Researcher: What surface of the target, a DUF1059 domain-containing protein, does this antibody Fv cover?

Modeller: A mostly helical face, with methionines, phenylalanines and a proline among charged and polar residues. The structures are computed, and each verdict on binding is a prediction from a modelled interface, not a measurement.

Researcher: The target sequence is: MKTMTCKQLGGACGLAFHANTFDEMAELSKNHGMEMFQKKDPDHLKAMKEMQQLMQSPEKMKKWFDDKQREFDALPDNK

The starting Fv is: VH: QVQLVQSGAEVKKPGASVKVSCKASGYSITGYLMHWVRQAPGQGLEWMGYINPFNGLTKYNEKFRGKATMTSDTSASTAYMELSSLRSDDTAVYYCARSDFRKWAFDYWGQGTTVTVSS VL: DIVMTQSPSTLSASVGDRVTITCKASQDVSDFLAWYQQKPGKAPKLLISDVTTLQSGVPSRFSGSGSGTEFTLTISSLQPDDFATYFCQQARSFPMTFGQGTKLEIK

The two are predicted to dock like this:
């Protein structure tokens, strides 16, 4: 089981997510982002817009996701 | 099963507008991008842009900026595209199509909506 | 914009033939290349993504190859169901663009 924060995954806060696979980690982060978007949290809305501006092409968006997968894979287990 | 079902054919006069819908089923639309692609009669395919239903943000092909407006309603699992100030050369079949953020290939398509603009 | 140019525009062939369709990009698209099949009155259908990856349910007689600026779609033994128009599409940069299409007809 590995740990990443909302901010490490492109969000705006320090909330920690715990998962055994990157796909599970991404799903936890996505669900948190949905909650923050529905609550109209200004910090998360800003983070989403900044992420979109930094990712100006399909290639760059894919690279970002692949890089986060590699970061996850390199993390130690919590135990 | 993933399915995209579009609204029916439209016949419009020049200067009017039209709003095409694309209803998704079999998956959560917030997990994928919804693209719009047009095909004029006897012609090839032209990417118009996408909406991310998760956050409502859009990316337009600059050719269609100001012509097309893409929106979504997550509670209805539906994406929309509105075309404004229609001209005869807007006559085409309009498709919605789904992609993810990594492959950027269109794995599921709507059946198409024919928009005919005639005076 | 990256221009995708297919050749030939029209291809006549017989059942059982091996056919190839080429797609050239005006700029390097790396491996961001997909192939679609379209029959009259129908939506396009994804055949291949990432140059070589066959979509689930697509027959193994379809294959893709190439890199960078030149790509091919190959049908190893043409079947009656394969007569259609084929499009390539690049997804490296916006706007994403399609080739003009190749119509595969019965000889």

H: and L: mark the binder's heavy and light chains, and target residues have no prefix. Numbering is sequential along each chain.

For the H:R102->S plus L:F32->I variant, which way does binding move?

Modeller: Downward: predicted binding deteriorates. In the parent sequence, our best so far, H:R102 in CDR-H3 lies against F65 and forms a salt bridge with D66, while L:F32 in CDR-L1 rests on E59 and K62. Smaller side chains may forfeit these contacts, but the variant cannot be placed reliably.

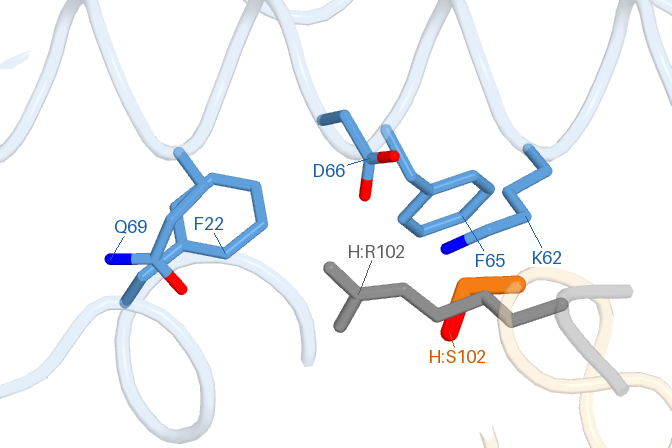
H:R102->S near F65 and D66, with the old side chain gray, the new one orange and target residues blue. The close-ups each come from a single predicted structure, whose polar contacts are dashed; the discussion ignores those that don't recur across predictions.

Researcher: Would H:R102->M with L:F94->Q bind better or worse than the parent sequence?

Modeller: Far worse, by prediction. Methionine is long but cannot pair with the charge of D66, and glutamine replaces a CDR-L3 ring that covers Q56, S57 and P58. Either loss could matter; the new arrangement is uncertain.

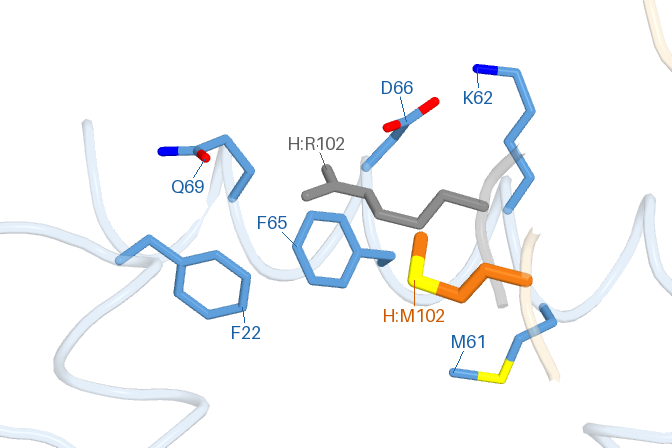
H:R102->M near K62, F65 and D66.

Researcher: After H:G31->H and H:F54->L, does the Fv bind more or less avidly?

Modeller: More avidly, the prediction suggests, so both enter the parent sequence. In CDR-H1, glycine only grazes K30, whereas histidine reaches E27 with a hydrogen bond. In CDR-H2, leucine keeps the phenylalanine's contact with M34 but gives up G33 and M48, and H:N55 now meets M48. The new bond may help, though neither substitution is isolated.

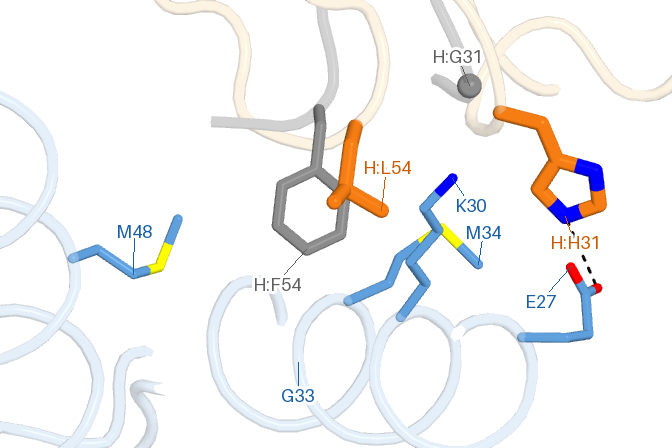
H:G31->H and H:F54->L near E27, K30, M34 and M48.

Researcher: So if I introduce H:S28->N and H:L57->Y, does binding go down?

Modeller: No, it is predicted to hold steady, and the parent sequence stays. Neither residue at H:28 in CDR-H1 makes a lasting contact, and tyrosine at H:57 in CDR-H2 simply leans on Q52, as leucine does.

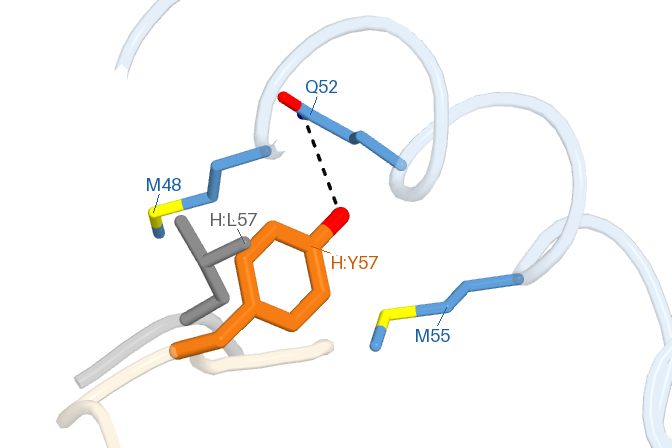
H:L57->Y near M48, Q52 and M55.

Researcher: Suppose H:W104->L and L:S93->I are introduced. What happens to binding?

Modeller: It is expected to weaken sharply. H:W104 in CDR-H3 sits against P58 and M61 and hydrogen-bonds to the P58 backbone, while L:S93 only brushes P58. Leucine's side chain cannot make that bond, but without a dependable structure the cause stays open.

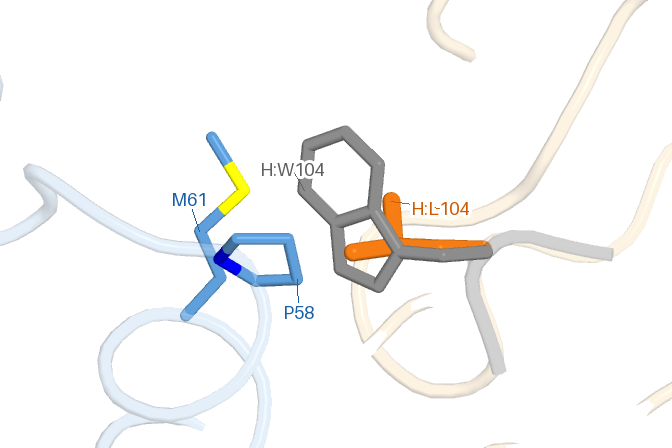
H:W104->L near P58 and M61.

Researcher: Is binding impaired by H:R102->S with L:S93->N?

Modeller: Yes, severely in the prediction, and the new contacts are unresolved. L:S93 is marginal to the interface, and every step replacing H:R102 has fared poorly. I infer that its reach to F65 and D66 matters, although it never changes alone.

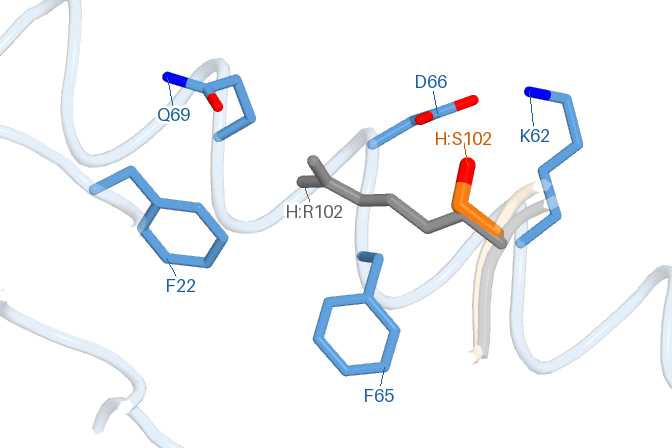
H:R102->S near F65, D66 and Q69.

Researcher: For H:N55->D with H:G56->E, what is the direction of any change?

Modeller: Upward: computed binding improves, and both are kept. In CDR-H2, aspartate retains the asparagine's contact with F37 but loses M48. Glutamate also settles against F37, where glycine has no stable contact. Fuller coverage of that ring may explain the gain, since neither acid shows a salt bridge.

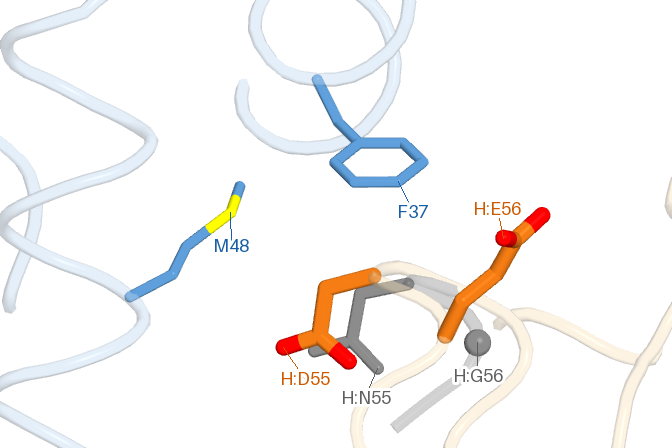
H:N55->D and H:G56->E near F37 and M48.

Researcher: Would L:S93->R with L:F94->M bind better or worse?

Modeller: Worse than the parent sequence, as modelled. Arginine finds no steady partner, and methionine keeps P58 but loses the ring's contacts with Q56 and S57. Hydrogen bonds to the P58 and E59 backbones also disappear, as does the H:E56 contact with F37. New heavy-chain contacts with N31 and M55 apparently cannot compensate.

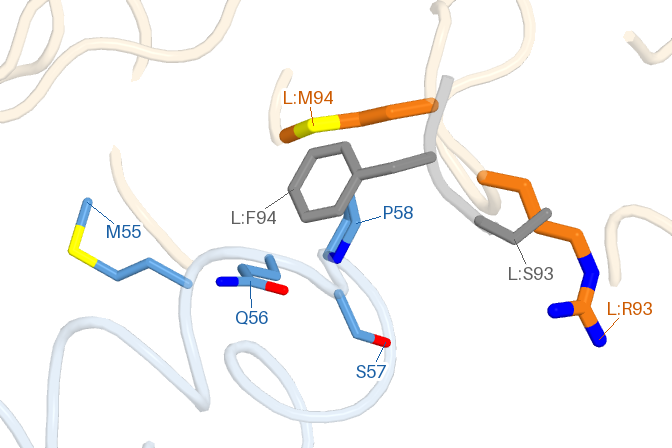
L:S93->R and L:F94->M near Q56, S57 and P58.

Researcher: After H:N52->F and H:L57->Y, is binding more or less avid?

Modeller: Much more avid, the prediction suggests, and both carry forward. H:N52 has no consistent contact, but phenylalanine presses on M55. Tyrosine keeps Q52, trades K49 for M55 and hydrogen-bonds to Q56. H:Y50 also engages M55 and bonds to its backbone.

Aromatic rings suit methionine's flexible, polarizable side chain. Since H:L57->Y was part of a neutral step earlier, H:F52 or the combination probably matters, though the parent sequence has also changed.

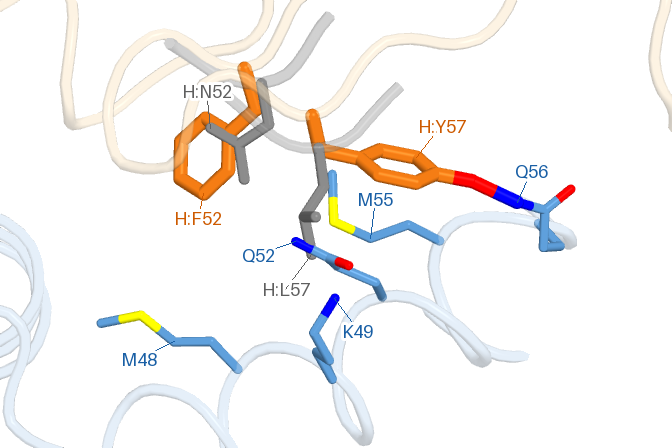
H:N52->F and H:L57->Y near Q52, M55 and Q56.

Researcher: If I introduce L:R92->K and L:F94->L, does binding drop?

Modeller: No, predicted binding holds steady, and neither is adopted. Lysine exchanges the arginine's salt bridge with E59 for close contact and a backbone-to-backbone hydrogen bond there. Leucine covers Q56 and P58 like phenylalanine. H:W104 loses its bond to P58 without evident net cost.

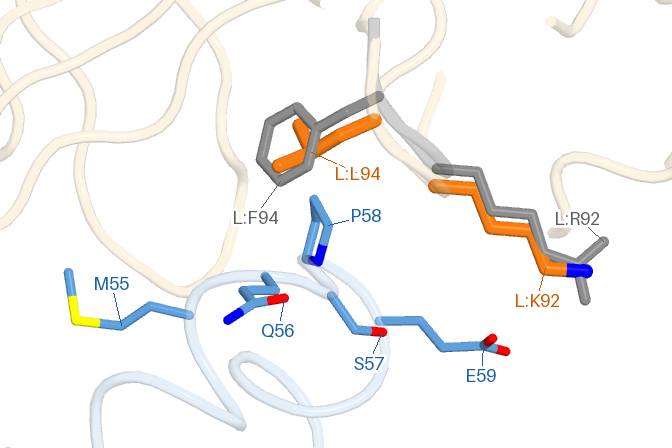
L:R92->K and L:F94->L near Q56, P58 and E59.

Researcher: Suppose we combine H:E56->I, H:F101->M, H:W104->V and L:F94->Y. What happens?

Modeller: Probably little change, by prediction, so the parent sequence stands. Isoleucine still meets F37, methionine still spans M55, M61 and F65 from CDR-H3, and tyrosine still covers Q56 and P58. Valine scarcely reaches P58, so the tryptophan looks dispensable in this setting.

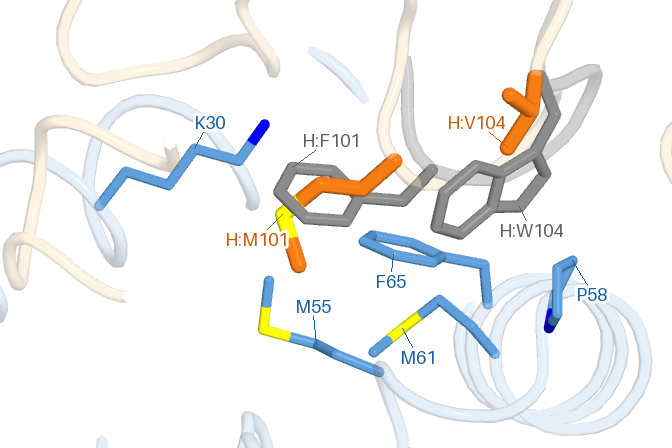
H:F101->M and H:W104->V near M55, P58, M61 and F65.

Researcher: Is binding impaired by H:T30->L with L:F32->Q?

Modeller: Yes, modelled binding is greatly impaired. Leucine touches M34 as threonine does, although neighbouring H:H31 loses contacts with E27 and K30. Glutamine keeps K62 but lacks the ring's hold on P58 and E59. Either disruption could outweigh the gains, which include a salt bridge from L:D31 to K62.

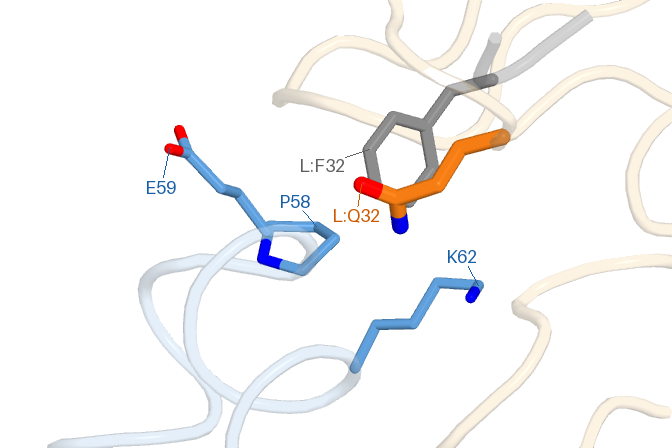
L:F32->Q near P58, E59 and K62.

Researcher: For H:D55->L, H:K59->S, H:F101->I and L:R92->Y together, which way does binding go?

Modeller: Steeply downward, by prediction. In the parent sequence, H:D55 hydrogen-bonds to Q52, H:K59 bonds to Q56, L:R92 pairs with E59, and H:F101 lies across M55, M61 and F65. Removing several polar partners at once may be costly, but no trustworthy structure shows what replaces them.

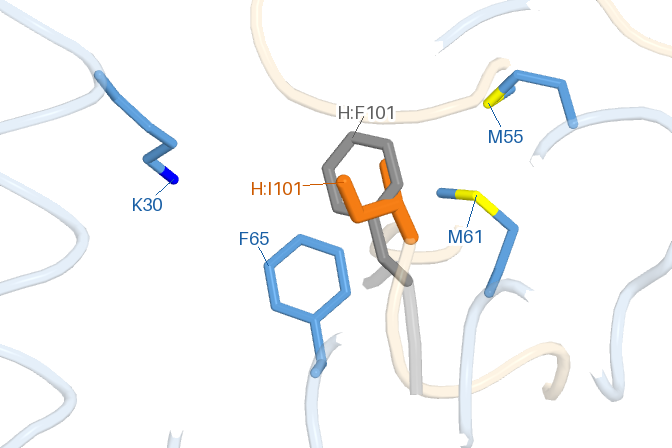
H:F101->I near M55, M61 and F65.

Researcher: Would H:D55->I, H:F101->L, L:A91->Y and L:R92->K bind better or worse?

Modeller: Worse, as computed. Isoleucine meets M48 and Q52 but gives up F37 and the hydrogen bond to Q52, while lysine loses the E59 salt bridge. Leucine preserves the contacts of H:F101, and tyrosine, like alanine, only skims P58. The polar losses are plausible causes, though none is isolated.

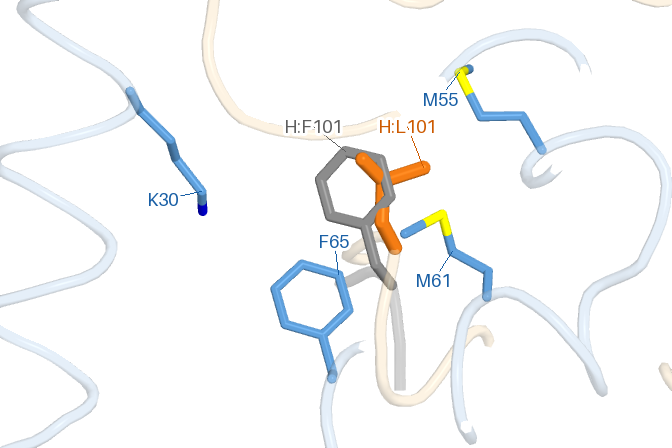
H:F101->L near M55, M61 and F65.

Researcher: After H:F101->L, H:K103->Y, L:R92->K and L:F94->L, does it bind more or less avidly?

Modeller: More avidly in the prediction, and all join the parent sequence. H:K103 has no regular partner, whereas tyrosine lies against K62, whose long aliphatic stem suits a ring. H:R102 gains K62 too, and H:L101 keeps M61 and F65 while releasing M55. The light-chain pair makes the same contacts as in its earlier neutral step, which points tentatively to the CDR-H3 substitutions.

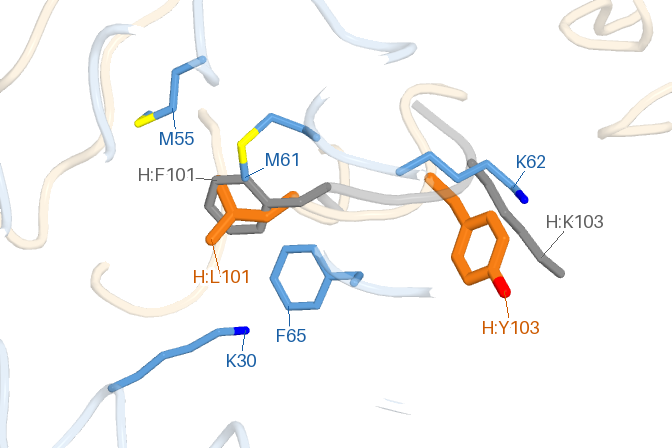
H:F101->L and H:K103->Y near M61, K62 and F65.

Researcher: So if I introduce H:L54->I and H:E56->I, does binding go down?

Modeller: Yes, predicted binding drops. H:I54 keeps M34 but swaps K30 for M48, and H:I56 still meets F37. Contacts with E27, M61 and K62 are lost elsewhere. Because H:E56->I appeared in a neutral step, branching nearer the backbone at H:54 may be the poorer fit.

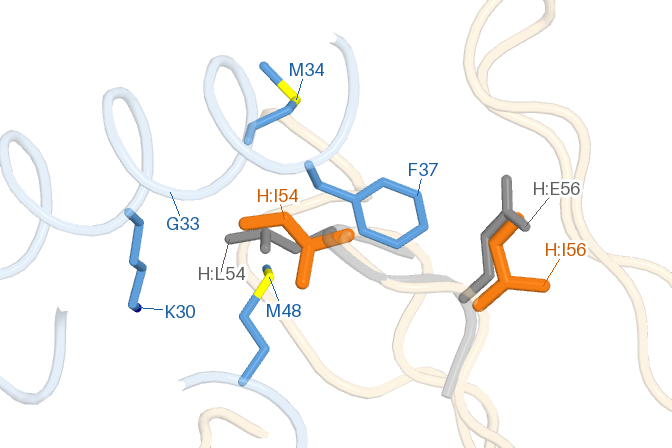
H:L54->I and H:E56->I near K30, M34, F37 and M48.

Researcher: Suppose H:S28->N and H:W104->F are introduced. What becomes of binding?

Modeller: Little change is expected, and neither is retained. Asparagine only grazes N31, and phenylalanine rests on P58 as tryptophan does, so a smaller ring seems sufficient. H:H31 loses its hydrogen bond to E27 with no clear penalty.

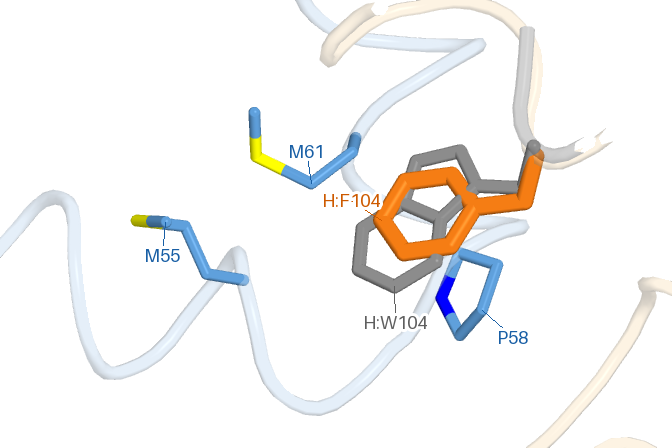
H:W104->F near M55, P58 and M61.

Researcher: Which design is best overall?

Modeller: The current parent sequence, predicted to bind far better than the start, with a confidently modelled interface: VH: QVQLVQSGAEVKKPGASVKVSCKASGYSITHYLMHWVRQAPGQGLEWMGYIFPLDEYTKYNEKFRGKATMTSDTSASTAYMELSSLRSDDTAVYYCARSDLRYWAFDYWGQGTTVTVSS VL: DIVMTQSPSTLSASVGDRVTITCKASQDVSDFLAWYQQKPGKAPKLLISDVTTLQSGVPSRFSGSGSGTEFTLTISSLQPDDFATYFCQQAKSLPMTFGQGTKLEIK

It carries H:G31->H, H:N52->F, H:F54->L, H:N55->D, H:G56->E, H:L57->Y, H:F101->L, H:K103->Y, L:R92->K and L:F94->L.

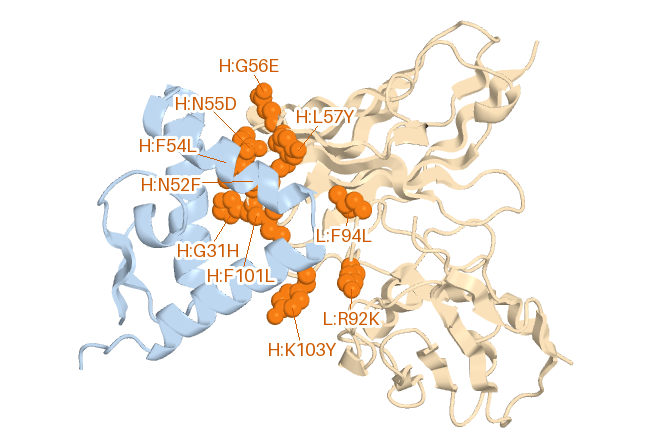
The final complex, with the target pale blue, the binder pale orange and side chains that differ from the start as orange spheres.

Researcher: What does this target want from a binder?

Modeller: The predictions favor aromatic rings at H:50, H:52 and H:57 around M55, with hydrogen bonds to its backbone and to Q56. Nearby, they favor histidine at H:31 for E27, K30 and N31, leucine at H:54 for M34, aspartate at H:55 for Q52, and a side chain at H:56 that reaches F37.

Along the helix starting at P58, they favor arginine at H:102 for F65 and D66, rings at H:103 and L:32 against K62, a hydrophobic residue at H:101, and arginine or lysine at L:92 beside E59. L:94 accepts phenylalanine, tyrosine or leucine, and H:104 can be smaller in some settings, although the leucine variant fares badly.

They argue against replacing H:R102 or L:F32, and against aliphatic residues at H:55, isoleucine at H:54, glutamine or methionine at L:94, and larger residues at L:93. Every step combines substitutions, so each of these preferences remains an inference.